# Nanobody substitutions at the surface of a Sphingomonas I78 family protein

The target was a peptidase inhibitor I78 family protein from Sphingomonas, possibly a single domain of it, with this sequence: MIRFTALLLPVGLMACASYPAPMPGPARCSAGAVQGFVGRDARPRVVQNAKRRAGARDVRVIRPGQAVTMDFRSDRLNVEVDHRNNIRRLHCG

The starting binder was a nanobody of 115 residues: QLQLVESGGGLVQAGGSMRLSCAASRNIGDFNLGWHRQAPGKQRELVAKIMGSITNYADSVKGRFTISRDNTKNTVYLQMNSLKVEDTAVYYCVALDPATGGNYWGQGTQVTVSS

Modelled complex:
């Protein structure tokens, strides 16, 4: 019975720091802070203002039927627009 | 806080099927949900996600894997069919809060596909 070999495995479990903790500070995104943008025309300045107020590092505009990237970003604001370019929904992701 | 616990992993022969489950500690009906995997020596990759009614899949698993959710059980699933040796990895459930961008991860479940 090789009991001492098991003691070397706990180091591997300590390496599970791959959990993404909530991002500290300005890397986060607040969709609640930007709900007042719903209904506005998604002109470039309006979109950048929404990004800034949400505290997001990045922003993208999603048009009807547009494919989205295969990723999750905790620091990106998504600005969904209708066919008239009016903002319909803002969410982080 | 949100806790995610994966289950359903194990050993399976190539060509086989397996279903992973991820139980959430509370309601996740408005969350963006996904499955990542990390194969030995490789970077972690997102293989499936569900956002509202929209699902996306990595090209390597399209047509073979299906993500779904059961909001009454606070559970997300990954059905894996036609499994290949290259599908061998630790699979992680992930949930993203669309209000804050906060990410929550499970501890992972090992899937091993033998030839």
């Amino acid at each position: 019975m090789i009991r001492f070999t098991a003691l070397l495995l706990p180091v591997g479990l300590m390496a599970c720091a791959s959990y993404p903790a909530p991002m500290p500070g300005p890397a986060r995104c607040s969709a609640g802070a930007v709900q007042g943008f719903v209904g506005r025309d998604a002109r470039p300045r309006v979109v950048q203002n929404a990004k800034r107020r949400a505290g997001a590092r990045d922003v993208r505009v999603i048009r009807p039927g547009q494919a989205v990237t295969m990723d999750f970003r905790s620091d990106r604001l998504n600005v969904e627009v209708d066919h008239r370019n009016n903002i319909r929904r803002l969410h982080c992701g | 806080q949100l806790q995610l616990v994966e289950s359903g992993g194990g050993l399976v022969q190539a060509g086989g099927s397996m279903r992973l489950s991820c139980a959430a500690s509370r309601n996740i009906g408005d969350f963006n949900l996904g499955w990542h995997r990390q194969a030995p020596g490789k970077q972690r990759e997102l293989v499936a996600k569900i956002m509202g009614s929209i699902t996306n899949y990595a090209d390597s698993v399209k047509g073979r894997f299906t993500i779904s959710r059961d909001n009454t059980k606070n559970t997300v699933y990954l059905q894996m069919n036609s499994l290949k040796v290259e599908d061998t990895a630790v699979y992680y459930c992930v949930a993203l809060d669309p209000a804050t961008g906060g990410n929550y991860w499970g501890q992972g479940t090992q899937v091993t596909v033998s030839s």

Residues are numbered sequentially along each chain, without an antibody numbering scheme. The site on the target comprised a loop from A67 to S74, neighbouring strand residues including R60, H91 and C92, the terminal G93, and the stretch from R28 to G32. All structures and binding effects described here were predicted by computation, and none was measured in a laboratory.

## CDR3 and the end of CDR1

The first design carried L96F, exchanging a CDR3 leucine for a larger aromatic residue. The starting nanobody could not be placed reliably on the target, so its residues had no assignable partners. The binder bearing L96F was predicted to stick to the target less well than the start. Its placement was also uncertain, leaving the loss unexplained.

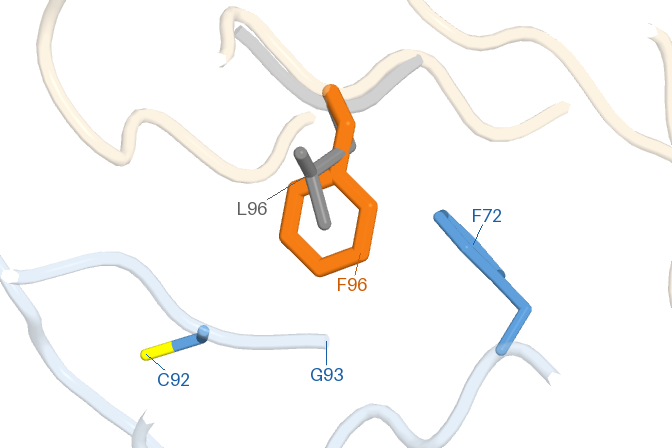
L96F near target F72, C92 and G93, with the earlier binder laid onto the new pose, the old side chain in gray, the new in orange and target residues in blue. Here and below, any dashes link polar atoms that lie close in one sampled model; the discussion ignores those that don't recur across predictions.

A99L enlarged a small CDR3 side chain of the starting design. This variant's modelled grip was no tighter or looser than before. No dependable binding geometry emerged, and alanine was retained.

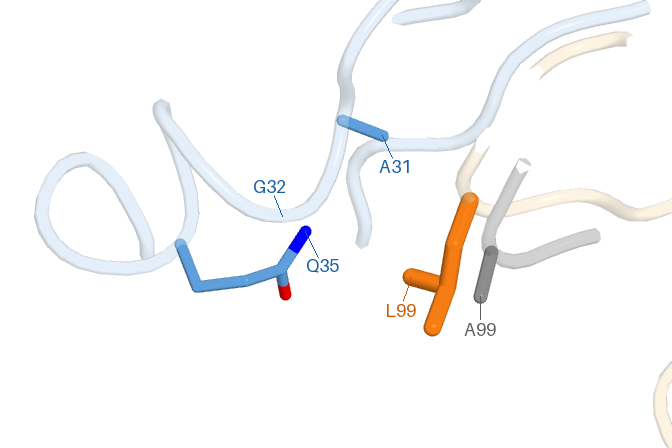
A99L with target A31, G32 and Q35.

In CDR1, L33V shortened a leucine while preserving its hydrophobic character. The variant was expected to bind about as well as the start. Its contacts remained unresolved, and it was set aside.

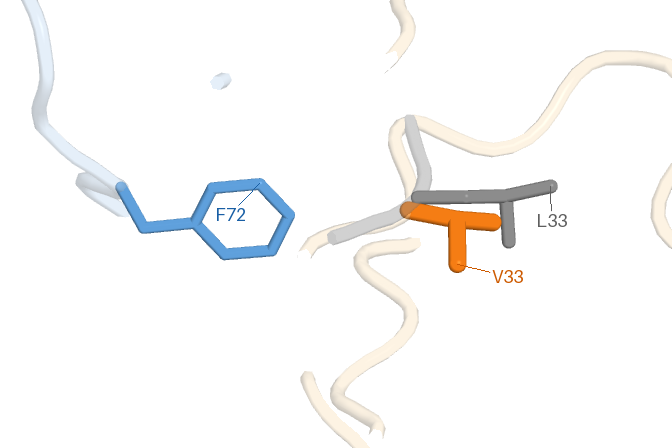
L33V and target F72, with the earlier binder laid onto the new pose.

L33K put a positive charge at the same position. According to the prediction, this variant bound no differently from the start, and it was not kept. Neither substitution at position 33 revealed a preference, although without a reliable placement this said little about the residue's surroundings.

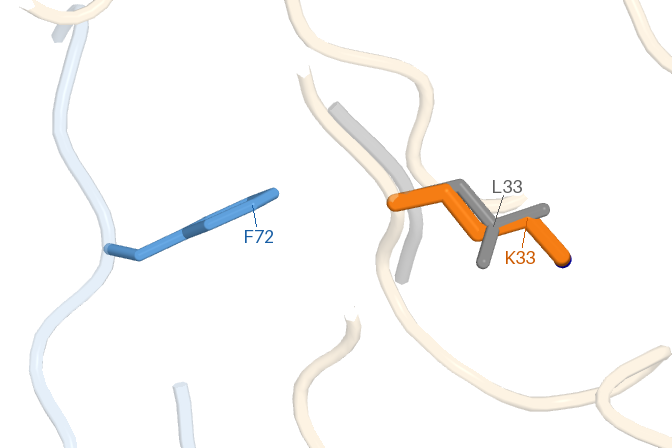
L33K shown with target F72.

G101E gave a CDR3 glycine an acidic side chain. When it was introduced, the computed complex was weaker. Glutamate may have restricted the shapes open to the loop, but there were no trustworthy contacts to support that inference.

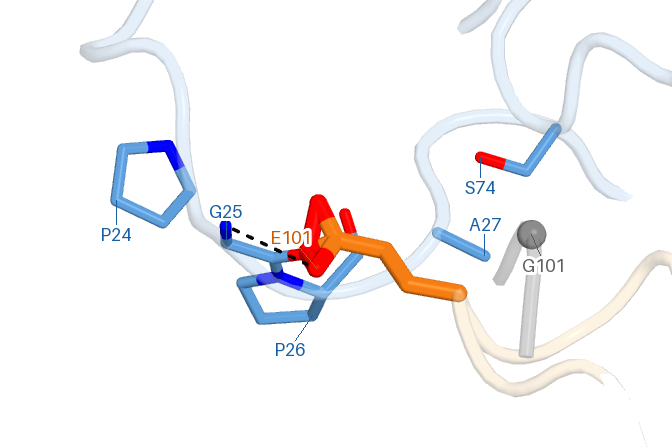
G101E with target P24 to A27 and S74, the earlier binder laid onto the new pose.

L96Y placed a second kind of aromatic ring at binder position 96. The resulting nanobody was predicted to adhere less well than the start, which remained the best design so far. Its position on the target was unresolved, but the agreement with L96F suggested that a ring suited this position poorly.

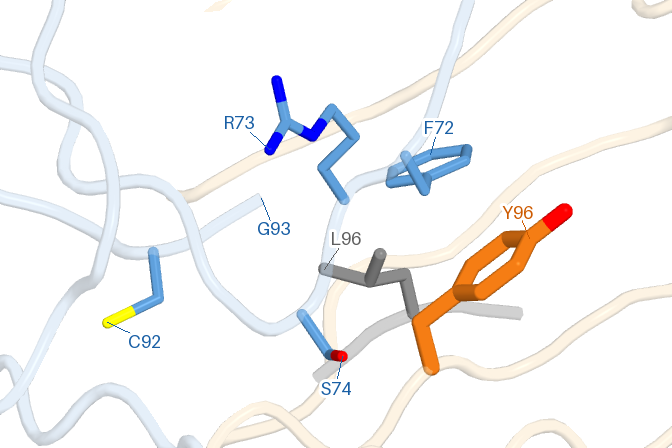
L96Y among target F72, R73, S74, C92 and G93.

N103F replaced a polar asparagine late in CDR3 with phenylalanine. The variant's predicted hold on the target was essentially unchanged. It still lacked a well-defined binding mode, and the substitution was dropped.

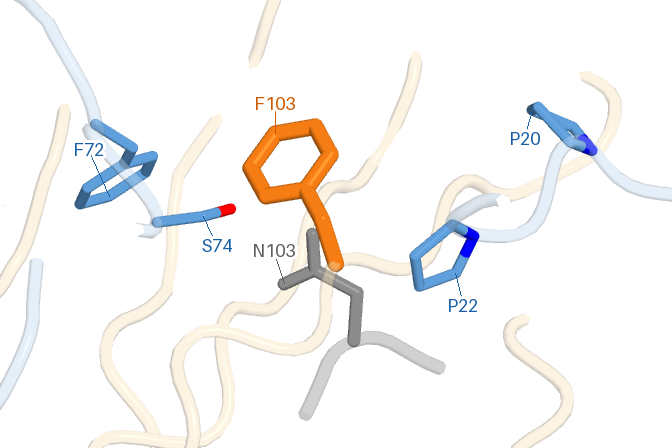
N103F with target P20, P22, F72 and S74.

N103L exchanged the same asparagine for a nonpolar residue of similar size. This variant was expected to bind more avidly than the start and became the best design so far. The nanobody could now be placed, with L103 just grazing target F72 and S74. Such light contact hardly explained the gain. Since phenylalanine had not helped, leucine's shape may have mattered as well as its hydrophobicity.

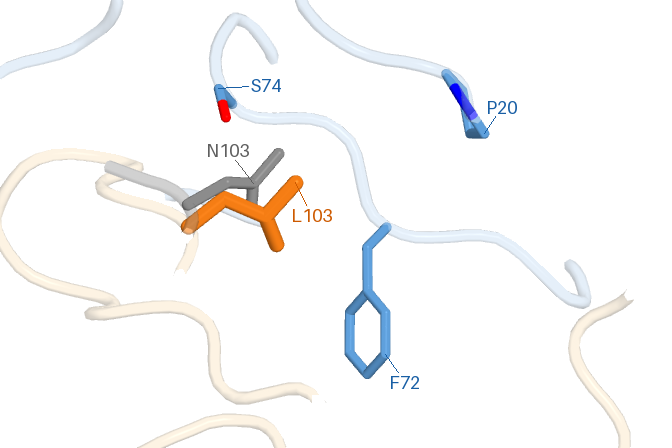
N103L with target P20, F72 and S74.

## CDR2 and the target loop around M70

K49L was made on the N103L background. The CDR2 lysine had rested against target M70 and F72 and hydrogen-bonded to the backbone of T69 and D71, with its charge close to target R60. According to the prediction, the variant bound better, and K49L was carried forward.

L49 lay against target V68, M70 and F72. Elsewhere, binder I54 gained contact with V68 and binder L103 settled against F72, while framework L46 lost its contact with that ring. Relief of repulsion from R60, together with fuller hydrophobic packing, probably outweighed the lost hydrogen bonds.

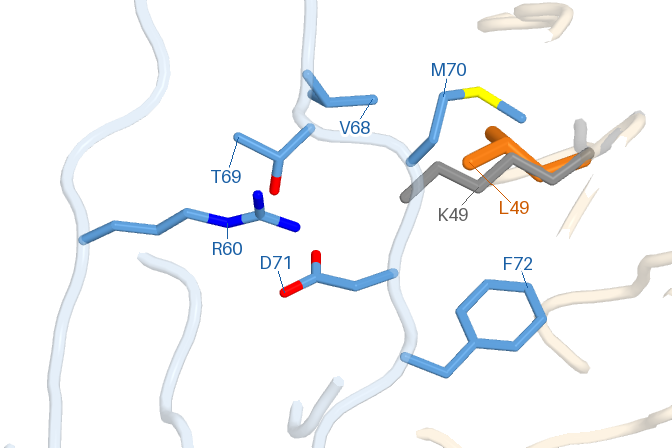
K49L with target R60 and the loop from V68 to F72.

I54D substituted aspartate for the CDR2 isoleucine that now touched target V68. With this change, the modelled complex was far weaker than that of the best design so far. The nanobody could no longer be positioned with confidence. A carboxylate is costly to remove from water, and a valine side chain would presumably have offered nothing in compensation.

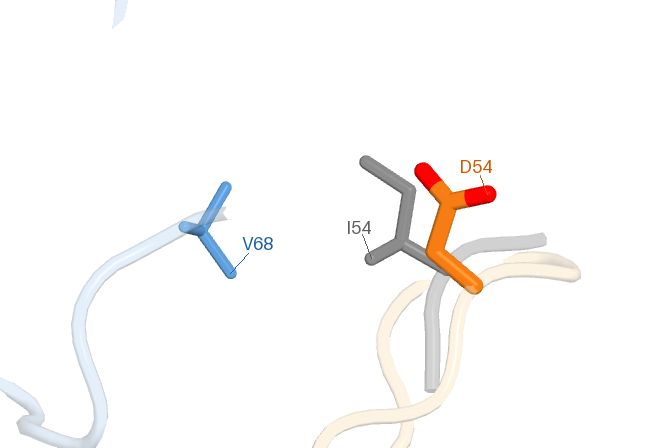
I54D and target V68, with the variant laid onto the earlier design's pose.

L49V shortened the binder leucine that spanned target V68, M70 and F72. The binder bearing it was predicted to stick less well than the best design so far. Valine still met M70 and F72 but fell short of V68. Binder M51 also lost contact with target H91, and binder G101 lost its hydrogen bond to target S74. Position 49 thus appeared to need reach as well as a nonpolar surface.

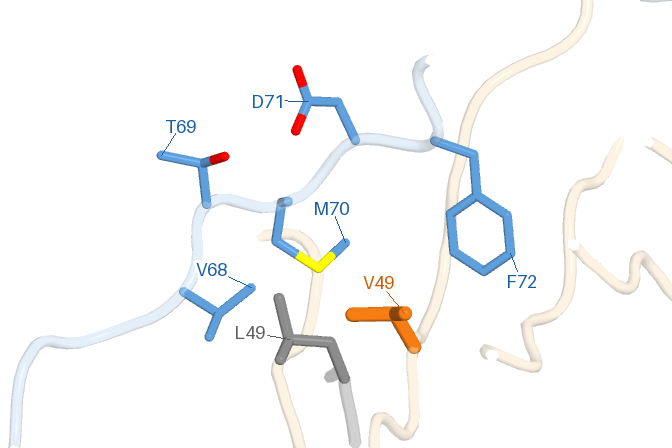
L49V beside target residues V68 to F72.

## CDR2 and CDR3 around the target's C-terminal strand

G101E was next tested in the design carrying N103L and K49L, where the glycine backbone hydrogen-bonded to target S74. The variant's computed grip was far looser than before, and no reliable placement remained. Glutamate had now been unfavourable in both backgrounds, consistent with a loop that needed glycine's small size or flexibility, although charge could also have contributed.

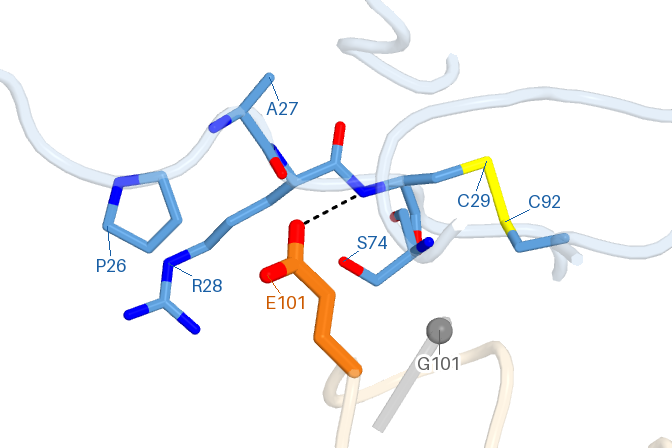
G101E with target P26 to C29, S74 and C92.

M51Q replaced a CDR2 methionine, which lay against target V68 and H91, with a polar residue of similar length. The variant was expected to bind less avidly than the best design so far. Glutamine only brushed those two residues, and binder L49 and I54 both lost their packing against V68. The three nonpolar side chains may therefore have supported one another around the target valine.

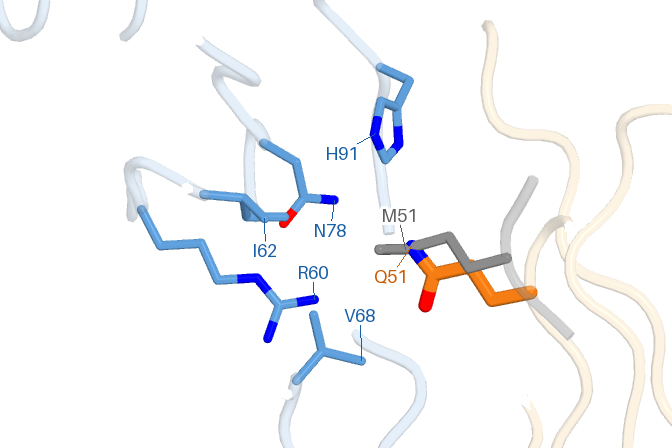
M51Q with target R60, I62, V68, N78 and H91.

A99G removed the methyl group from a CDR3 residue whose backbone hydrogen-bonded to that of target A31. According to the prediction, the variant bound about as well as the best design so far, so alanine stayed. Glycine preserved the hydrogen bond. A contact made through the main chain plausibly depended little on the side chain, in keeping with the earlier neutral result for A99L.

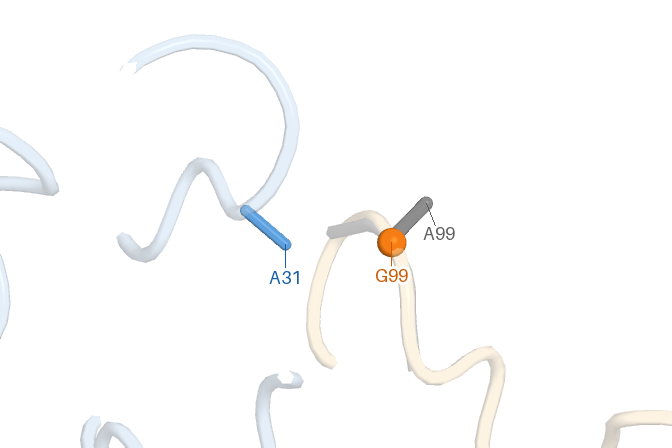
A99G beside target A31.

L96Y was then revisited, with the binder leucine now seated against target F72 and G93. When tyrosine was introduced, the predicted complex was far weaker, and its geometry became uncertain. Every aromatic substitution at this position had fared worse than leucine, suggesting that the space between the target's loop and C terminus could not readily accommodate a rigid ring.

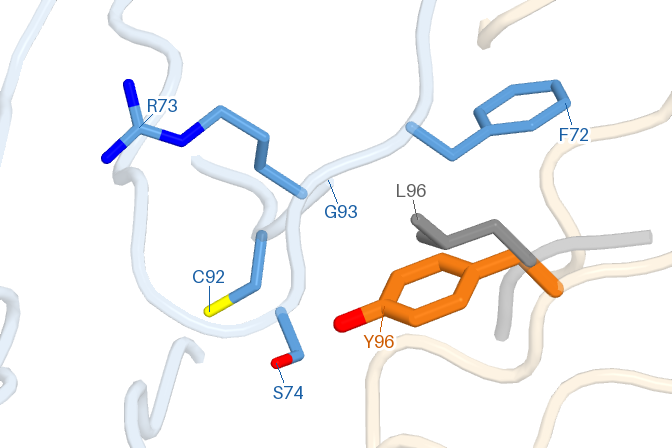
L96Y with target F72 to S74, C92 and G93.

M51E placed a negative charge where the binder methionine contacted target V68 and H91. This binder was predicted to adhere far less well than the best design so far and could not be reliably positioned. Any attraction to R60 on this face of the target was apparently insufficient. The decline from methionine through glutamine to glutamate fitted a rising cost of burying polar groups.

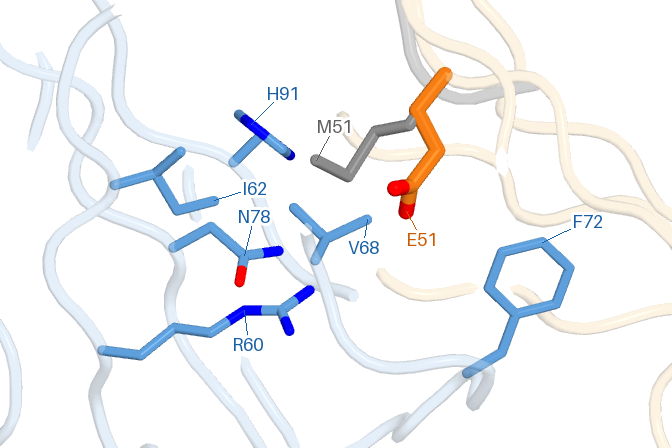
M51E with target R60, I62, V68, F72, N78 and H91, the variant laid onto the earlier design's pose.

P98G replaced a conformationally restricted CDR3 residue with a very flexible one. The proline had leaned against target H91 and shared a backbone hydrogen bond with target C92. The variant's modelled grip was far tighter than before, and the substitution was kept.

G98 retained the bond to C92. Binder N32 gained a hydrogen bond to target H91, and binder L96 extended its packing to target R73 and C92, although binder L103 no longer rested on target F72. Removing the proline ring probably let CDR3 settle more closely along the target's C-terminal end and may have given N32 access to the histidine.

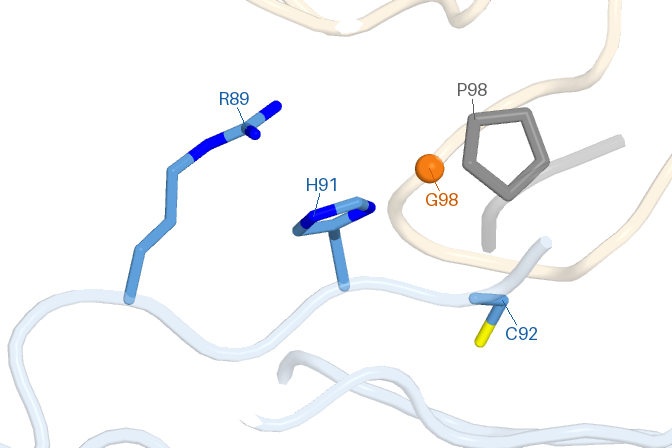
P98G with target R89, H91 and C92.

## The interface as a whole

The best design overall combined K49L, P98G and N103L: QLQLVESGGGLVQAGGSMRLSCAASRNIGDFNLGWHRQAPGKQRELVALIMGSITNYADSVKGRFTISRDNTKNTVYLQMNSLKVEDTAVYYCVALDGATGGLYWGQGTQVTVSS

It was predicted to bind far better than the starting nanobody, although confidence in its modelled interface was only moderate.

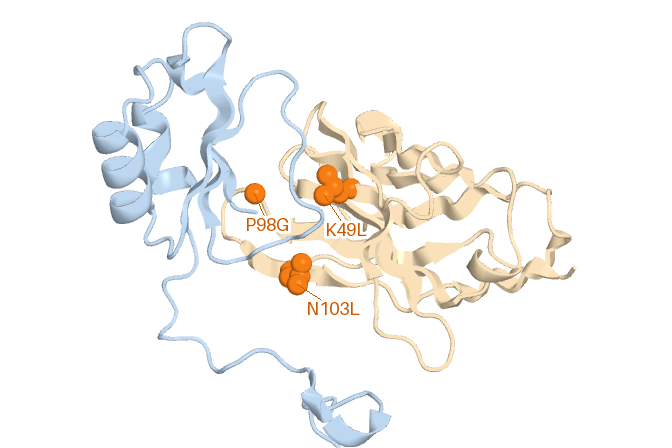
The final complex, with the target in pale blue, the binder in pale orange and the side chains changed by K49L, P98G and N103L as orange spheres.

The predictions favoured a binder that covered the target's V68, M70 and F72 with nonpolar side chains. Binder L49 reached all three, supported by I54 at V68, L46 at M70, and V94 and L96 at F72. Leucine was the best residue tested at positions 49 and 96. Methionine at 51 and leucine at 103 were also preferred, although neither was among the main contacts of the final model.

Hydrogen bonds complemented this packing. Binder N32 engaged target H91 and the backbone of C92, while binder N56 engaged the backbone of target V68. Neither asparagine was varied. The CDR3 main chain at G98, A99 and G101 bonded to target C92, A31 and S74, respectively, and here the predictions favoured glycine at 98 and 101 while tolerating variation at 99.

The computed results argued against lysine or a short valine at binder position 49, polar or acidic residues at 51, aspartate at 54, aromatic rings at 96, proline at 98 and glutamate at 101. Overall, they favoured nonpolar side chains long enough to cover the target's hydrophobic loop, beside a CDR3 flexible enough to lay its backbone against the C-terminal strand.